User: The target is a haloacid dehalogenase from the PVC group.

Target sequence: MLFLDIDDTLIDHSGAQRDGARIFGAHCCDAIPDYDYLDFPSRWHDVAERYMADFLSGKISFQEQRRRRLKEIFKDAAMSDTRADELFRVYLRCYEKSWKLFPDVIPFLEANAGSGVGIISDGSHEQQTRKLRQLGIHEYFLFIISAESTGFCKPDPRIFHRACEVAGVTPDSACYIGDNLNKDAIGASEAGLRGIWINRSGAAVPDGVESIESLLEYMPDTVL

Starting binder: MSKKEKREKKIDEIADKKLKKLYKKFMKELNKTREEVKEKVSKFVEDLDEEQKKEVKKLYKEFYKKAKKLYQKYDKEYEKIIDDQVKELAK

Co-folded model of the target and the binder:
């Protein structure tokens, strides 16, 4: 049984955030202090990274990290929560329109369709399903296991074990491919699965980590 | 709706229409390649021997090479449409 991550494994999530920010910033350019269309995506990314770290450390809620990003970008600490939420929905529409697959994805999914494949992803089940449907790949997946549906996030072994339970397999007979070294590859391996890091950047590979640079370096067992 | 909001909506609608047309064309070309590979792979039975596994692997590598070229063309046209949209919005 093969399980996959979505963001930055199948879908160029980082690229979509950049292009979404480009369009969003241009829409709001008159209201954003010191707007420059060349550097705005980097400013958006840096602000997003800081408040996302606050959310992940438990300092603020998910909704609050979104609001604080808008308040900082617009340099408007007095911005209402309603206005911040409205602006973030504009960004989300720009981001969602920018979703694209990596070029190896459809060839890889075609090679593995007969063996069955599943998803293990952090985040909203609804949003992840929309990504897969919008990009025309939803039909390849037998199971979509999410942090929302299980109550556990990667690298908690319980999300991986729940996915194996739903698929009716043992962890030692399952494989997981993802782009995050710690949450995906190491997290799955520590849960008893075969964890594979998809290292699209070609960064240095730590000792004891199985890695690939393209999905096509992993061929299905039924073909191999 | 303000004059600015009406102008921005029109700019977005033009870009959206171009992107939908581009994606439809790209997916049509990709699906044609996909169906060609499926047809060739359909000649193999279950429980492939090692030589047959090697041939199927070769067919999916050829599919990837074609898909990569189609994505590159799509990405160039996509980037131009986004650049045009951003520049019009920022005027």
């Amino acid at each position: 049984m093969l399980f996959l991550d979505i963001d930055d494994t199948l879908i160029d999530h980082s690229g979509a955030q950049r292009d979404g920010a480009r369009i969003f910033g241009a829409h709001c350019c008159d209201a954003i202090p010191d707007y420059d269309y060349l550097d705005f995506p980097s400013r958006w990314h840096d602000v997003a990274e800081r408040y996302m770290a606050d959310f992940l450390s438990g300092k603020i809620s998910f909704q609050e990290q979104r609001r604080r990003r808008l308040k900082e970008i617009f340099k408007d600490a007095a911005m209402s929560d309603t206005r911040a939420d409205e602006l973030f929905r504009v960004y989300l529409r720009c981001y969602e329109k920018s979703w694209k697959l990596f070029p190896d994805v459809i060839p890889f999914l075609e090679a593995n369709a007969g063996s069955g494949v599943g998803i293990i992803s952090d985040g909203s089940h609804e949003q992840q399903t929309r990504k897969l449907r919008q990009l025309g790949i939803h039909e390849y997946f037998l199971f979509i296991i999410s942090a929302e549906s299980t109550g556990f996030c990667k690298p908690d072994p319980r999300i991986f074990h729940r996915a194996c339970e739903v698929a009716g397999v043992t962890p030692d007979s399952a494989c997981y491919i993802g782009d995050n070294l710690n949450k995906d590859a190491i997290g799955a391996s520590e849960a008893g699965l075969r964890g594979i890091w998809i290292n699209r950047s070609g960064a240095a590979v730590p000792d004891g980590v199985e890695s690939i640079e393209s999905l096509l370096e992993y061929m299905p067992d039924t073909v191999l | 709706m303000s004059k600015k909001e009406k102008r921005e909506k029109k700019i977005d609608e033009i870009a959206d229409k171009k992107l939908k047309k581009l994606y439809k064309k790209f997916m049509k070309e990709l699906n044609k390649t996909r169906e060609e590979v499926k047809e060739k792979v359909s000649k193999f039975v279950e429980d492939l021997d090692e030589e047959q596994k090697k041939e199927v692997k070769k067919l999916y590598k050829e599919f990837y090479k074609k898909a990569k070229k189609l994505y590159q063309k799509y990405d160039k046209e996509y980037e131009k449409i986004i650049d045009d949209q951003v520049k019009e919005l920022a005027k």

All structures and outcomes here are computed predictions, not measurements.

The first candidate changes the binder by K53R+Y60H+A67L+Q85L. What happens?

Reply: Tyr60 touches the target's Glu110 and Ala111, Gln85 its Ile23, and Lys53 and Ala67 little. The set is predicted to be very harmful, leaving no reliable binding pose. Histidine may cover less surface, or leucine may crowd position 67, but neither is tested alone. The starting binder remains the reference.

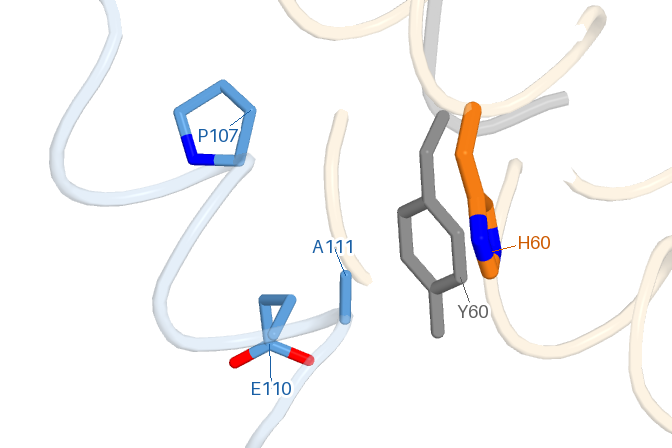
Y60H overlaid on the reference pose near target Pro107, Glu110 and Ala111, with old side chains gray, new ones orange and target residues blue. The close-ups each come from a single predicted structure, whose polar contacts are dashed; only those that persist from model to model count as bonds in the text.

User: What about D16A+Y64H+E79P+A90N?

Reply: Asp16 and Glu79 pair with the target's Lys97 and Arg22, Tyr64 lies against its Pro103, Asp104, Pro107 and Leu216, and Ala90 grazes the surface. These changes are predicted to be severely harmful, with no dependable pose. Two salt-bridging groups disappear, and proline probably disrupts the binder's second helix.

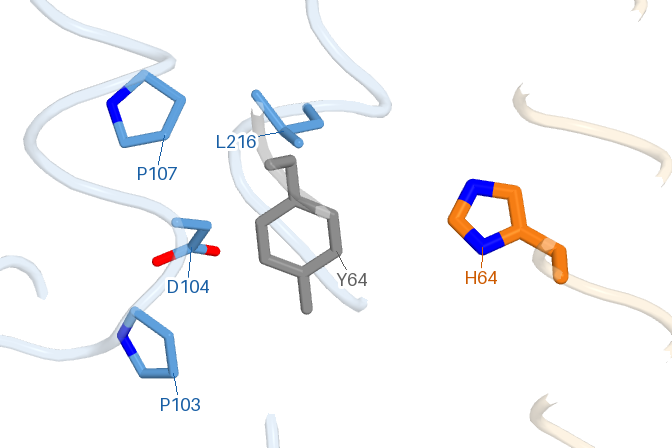
Y64H overlaid on the reference pose near target Pro103, Asp104, Pro107 and Leu216.

User: And E8Y+R34N?

Reply: Glu8 rests on the target's His27, and Arg34 forms a salt bridge with its Glu110. The pair is predicted to be harmless but offers no gain, so the reference stays. Tyr8 still meets His27, and Asn34 hydrogen-bonds to Glu110, suggesting a neutral polar partner suffices there.

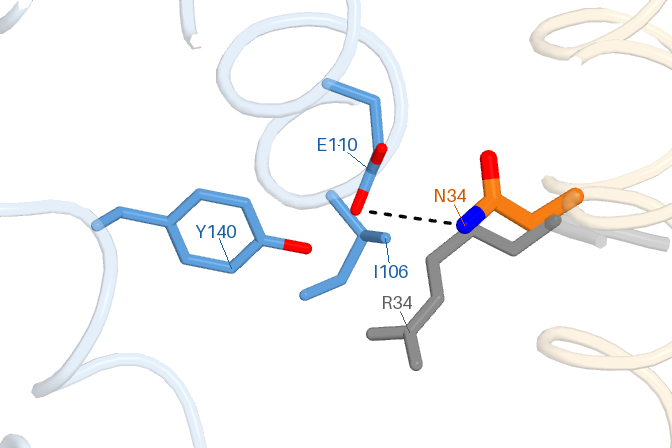
R34N beside target Ile106, Glu110 and Tyr140.

User: How does K38M+K53L+E79T+D83E fare?

Reply: Lys38 pairs with the target's Glu110, Glu79 and Asp83 pair with its Arg22, and Lys53 has no steady partner. The combination is predicted to be very harmful. Leu53 reaches target Leu224, but all three salt bridges vanish, a likely cost. Even Glu83, which keeps the charge, misses Arg22.

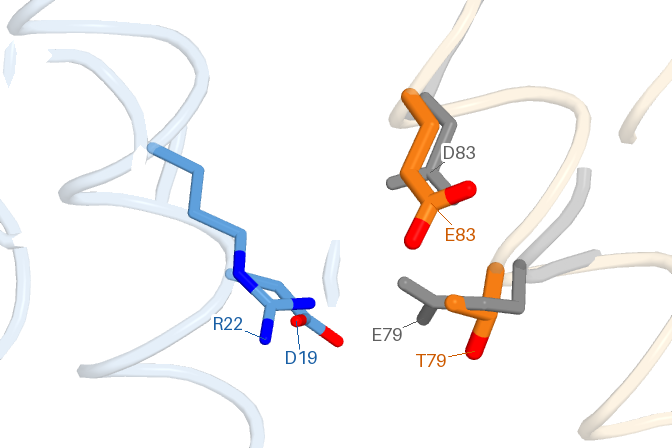
E79T+D83E near target Asp19 and Arg22.

User: Next is K57T+Y74F+Y78D+D83F.

Reply: Both tyrosines lean on the target's Lys100, Asp83 pairs with its Arg22, and Lys57 brushes its Met219. This candidate is predicted to be strongly harmful, and no pose is trustworthy. Losing the ring at 78 and the acid at 83 could both matter.

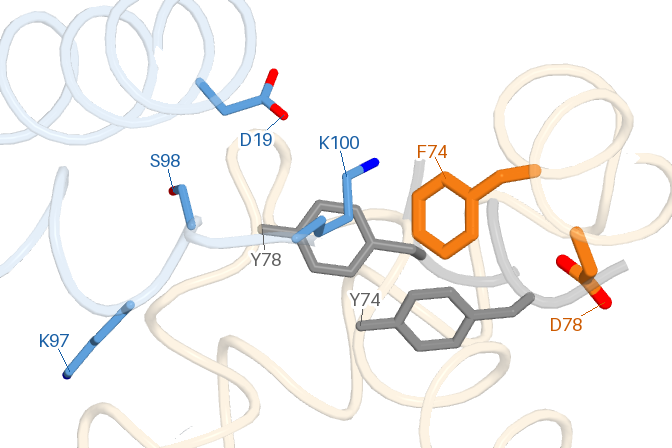
Y78D+Y74F overlaid on the reference pose near target Asp19, Lys97, Ser98 and Lys100.

User: What does F26Y+L30I do?

Reply: Phe26 has no lasting target contact, while Leu30 touches the target's Ile106. Together the changes are predicted to be helpful, and this becomes the reference. Ile30 keeps that contact and binder Met27 joins it, although Lys38 loses its salt bridge. Tyr26 still has no steady partner. Snugger hydrophobic packing around Ile106 may explain the gain.

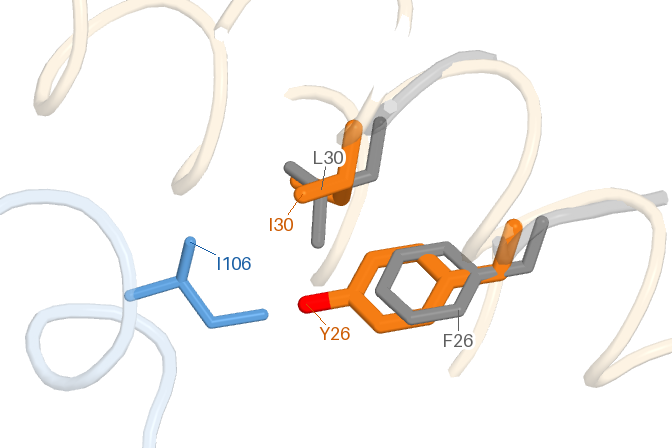
L30I+F26Y near target Ile106.

User: And L48V+Y71H+K87E+L89Q?

Reply: Leu48 touches the target's Leu224, Tyr71 its Pro103, Lys87 its Tyr37, and Leu89 its Ala26 and His27. The result is predicted to be very harmful, without a credible pose. Smaller or more polar side chains plausibly weaken several packing sites at once.

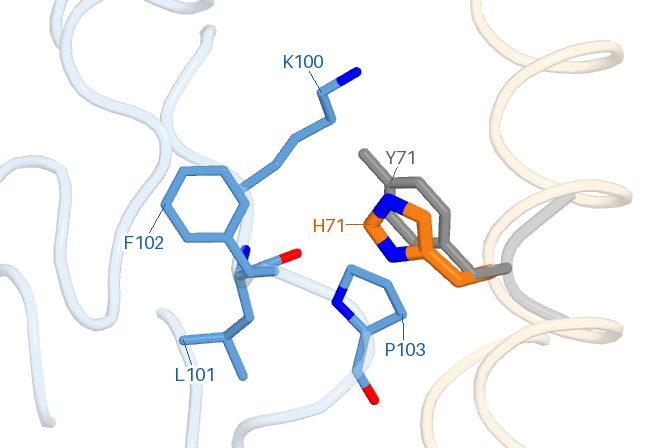
Y71H overlaid on the reference pose near target Lys100, Leu101, Phe102 and Pro103.

User: What about D12H+D75E?

Reply: Asp12 hydrogen-bonds to the target's His27, and Asp75 pairs with its Lys100. The effect is predicted to be neutral, and the reference stays. The binder shifts, leaving both new residues barely in contact and breaking several salt bridges. New hydrogen bonds from binder Lys4, Glu8 and Tyr26 may compensate.

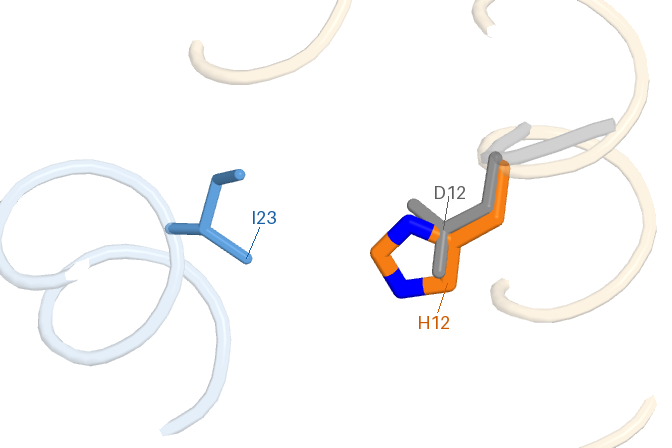
D12H near target Ile23, with the old binder overlaid on the new pose.

User: How about Y78I+Q85E?

Reply: Tyr78 lies against the target's Lys100, and Gln85 against its Ile23. This pair is predicted to be severely harmful, with no convincing pose. Isoleucine lacks a flat ring to lay along the lysine, and glutamate puts charge beside a hydrophobic residue; either could be responsible.

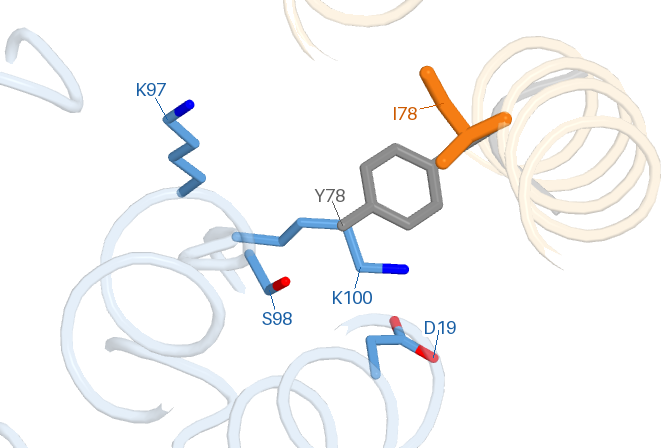
Y78I overlaid on the reference pose near target Asp19, Lys97, Ser98 and Lys100.

User: Then K38W+Y64M+V86I+A90L?

Reply: Tyr64 covers the target's Asp104, Pro107 and Leu216, and Val86 its Arg22, Ile23, Ala26 and Tyr37. Lys38 and Ala90 make only glancing contact. The set is predicted to be harmful. Trp38 and Leu90 gain packing, but the pose shifts, Met64 loses Asp104 and Ile86 loses Tyr37. The added bulk may displace the binder.

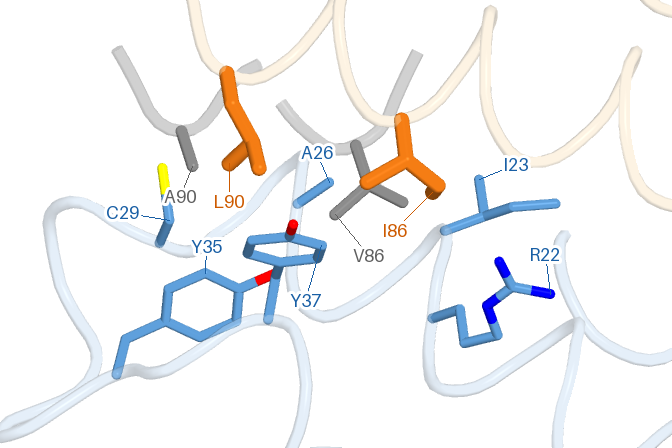
V86I+A90L near target Arg22, Ile23, Ala26, Cys29, Tyr35 and Tyr37.

User: What happens with Y23W+Y74Q+Y78A+V86Y?

Reply: Tyr23 hydrogen-bonds to the backbone of target Leu135, Tyr74 and Tyr78 meet its Lys100, and Val86 nestles by its Ile23. These changes are predicted to be very harmful, leaving the pose uncertain. Two rings leave Lys100, and tyrosine may be too large at 86.

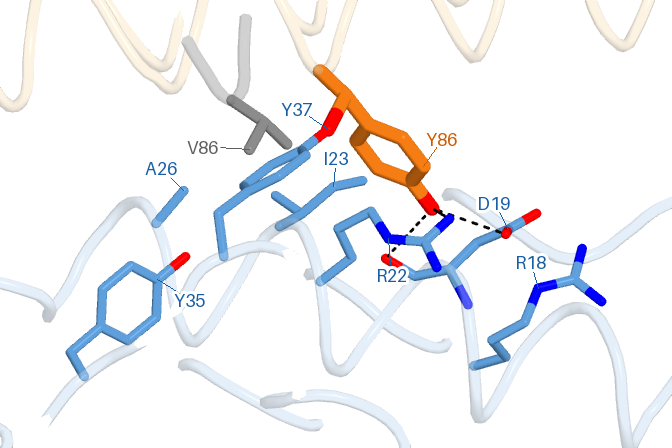
V86Y near target Arg22, Ile23, Ala26 and Tyr37.

User: And E8G+D16N+Y23R+Y60I?

Reply: On the target, Glu8 touches His27, Asp16 pairs with Lys97, Tyr23 bonds to Leu135, and Tyr60 spans Glu110, Ala111, Met219 and Val223. The candidate is predicted to be harmful. Ile60 retains only Ala111 and the other three lose most or all contact, so the cost is probably shared.

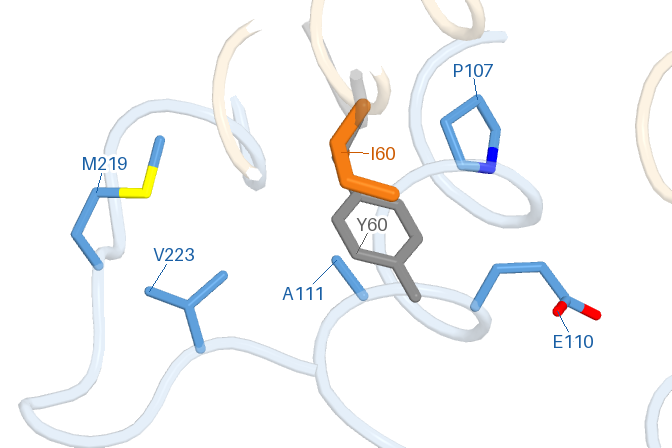
Y60I near target Pro107, Glu110, Ala111, Met219 and Val223.

User: Next comes K38D+F63Y+Y64Q+Y78F.

Reply: Phe63 and Tyr64 flank the target's Pro107, Lys38 grazes its Glu110, and Tyr78 touches its Lys100. This is predicted to be strongly harmful, with no reliable pose. Added polarity around Pro107 and an acid near Glu110 are plausible causes.

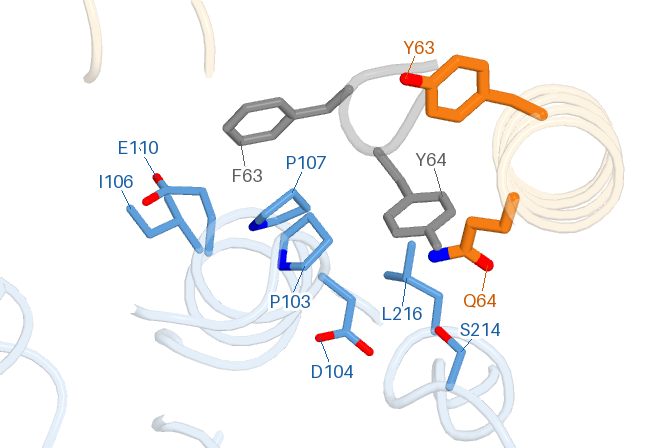
Y64Q+F63Y overlaid on the reference pose near target Pro103, Ile106, Pro107, Glu110 and Leu216.

User: What about E8N+D12H+Y78F+Q85L?

Reply: Glu8 and Asp12 contact the target's His27, Tyr78 its Lys100, and Gln85 its Ile23. The combination is predicted to be helpful and becomes the reference. Asn8 keeps His27, His12 hydrogen-bonds to target His27 and Lys97, Phe78 adds target Ser98, and Leu85 gives Ile23 a hydrophobic partner. Binder Glu79 also gains a salt bridge with Lys100. No single change earns the credit: three appeared earlier in neutral or harmful sets, so context evidently matters.

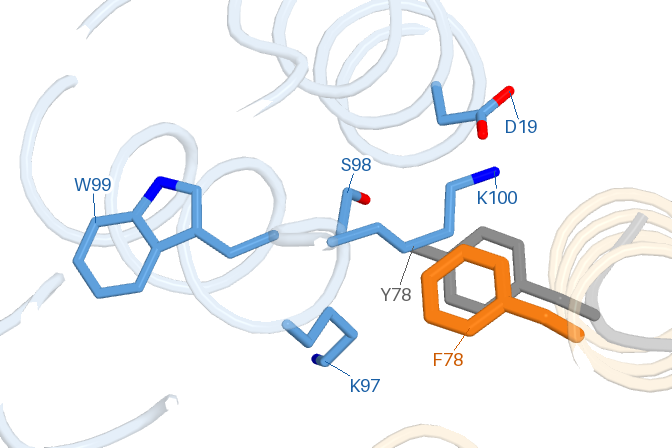
Y78F near target Asp19, Lys97, Ser98, Trp99 and Lys100.

User: How does D16Q+Y64M do?

Reply: Asp16 pairs with the target's Lys97, and Tyr64 covers its Pro103, Asp104, Pro107 and Leu216. The pair is predicted to be very harmful, and no dependable pose remains. Earlier candidates with Met64 or an uncharged residue at 16 kept a pose, so losing ring and charge together may be the problem.

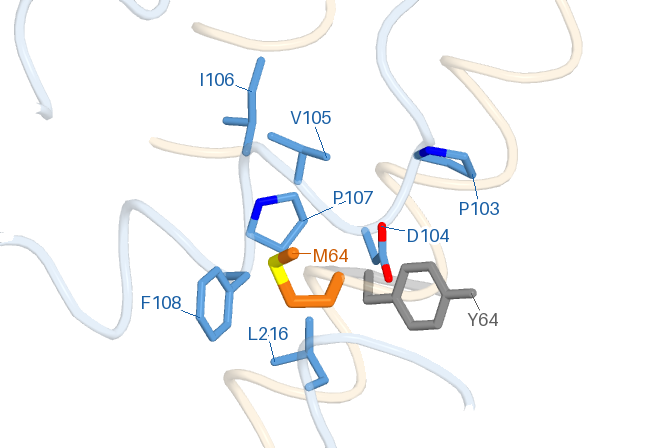
Y64M overlaid on the reference pose near target Pro103, Asp104, Pro107 and Leu216.

User: And K61L+F63Q+Y64F+D83L?

Reply: Phe63 contacts the target's Ile106, Pro107 and Glu110, Tyr64 its patch around Pro107, and Asp83 its Arg22; Lys61 skims its Leu216. This set is predicted to be harmful. Phe64 preserves the tyrosine's contacts, so likelier causes are Gln63, which keeps only Pro107, and Leu83, which cannot form a salt bridge.

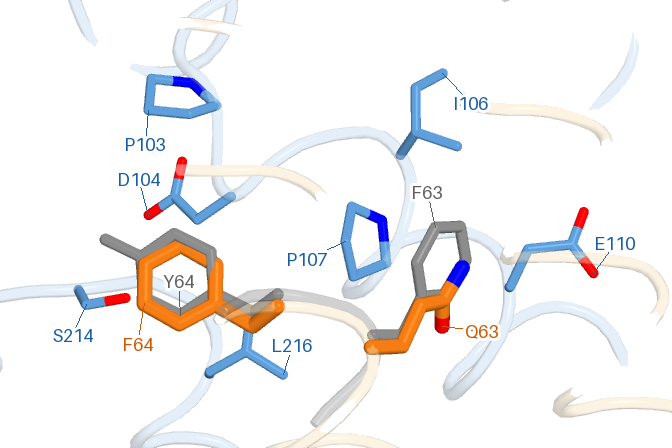
Y64F+F63Q near target Pro103, Asp104, Ile106, Pro107, Glu110 and Leu216.

User: What of L19I+Y23M+F78W+I82R?

Reply: On the target, Leu19 touches Lys97, Tyr23 Leu135, Phe78 Ser98 and Lys100, and Ile82 Asp19 and Ile23. The changes are predicted to be severely harmful. Arg82 pairs with Asp19, but the other three lose most or all contact, and both salt bridges to target Arg22 break. The new arginine may be competing with Arg22.

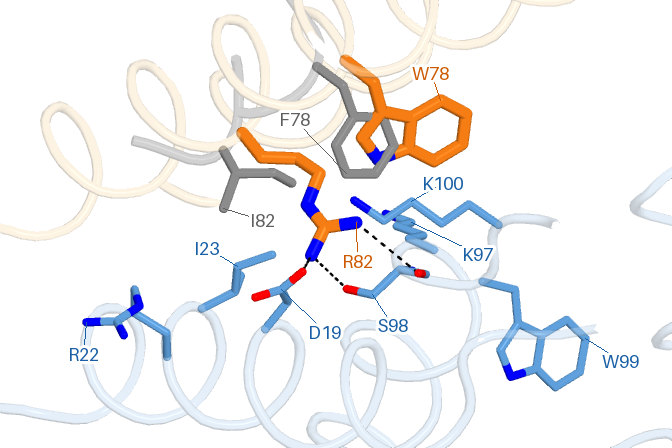
I82R+F78W near target Asp19, Arg22, Ile23, Lys97 and Lys100.

User: And N31F+E79Q?

Reply: Asn31 has no steady partner, while Glu79 pairs with the target's Arg22 and Lys100 but sits near its Asp19. The pair is predicted to be harmless, without displacing the reference. Phe31 only brushes target Gly136. Gln79 hydrogen-bonds to Asp19, so relieved repulsion may offset the lost salt bridges.

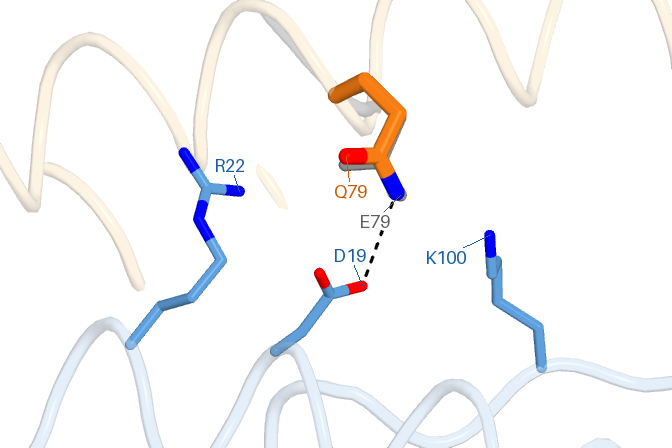
E79Q near target Asp19, Arg22 and Lys100.

User: Which design is best overall?

Reply: The one carrying E8N+D12H+F26Y+L30I+Y78F+Q85L, which is predicted to bind far better than the start.

Final binder: MSKKEKRNKKIHEIADKKLKKLYKKYMKEINKTREEVKEKVSKFVEDLDEEQKKEVKKLYKEFYKKAKKLYQKYDKEFEKIIDDLVKELAK

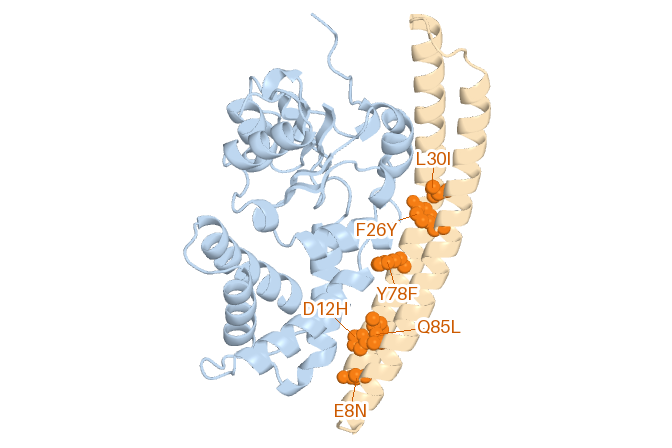
The final complex, with the target pale blue, the binder pale orange and side chains that differ from the start as orange spheres.

User: What does this target want from a binder?

Reply: Since changes came in groups, preferences at single positions are inferences. The predictions favor aromatic rings at binder positions 60, 63, 64 and 71, covering the target from Pro103 to Ala111, with hydrophobic Met27 and Ile30 against its Ile106. They also favor rings at 74 and 78 along target Lys100, and moderately sized hydrophobic residues at 82, 85, 86 and 89 over target Ile23 and Ala26.

Around these patches, they favor binder Asp16 and His12 facing target Lys97, Asp83 facing Arg22, and Tyr23 reaching the Leu135 backbone. Positions 8, 34 and 79 appear more tolerant. They disfavor stripping away the aromatic rings, placing charge beside target Ile23, adding bulk at 86, putting proline within a helix, and removing both acids that face Arg22.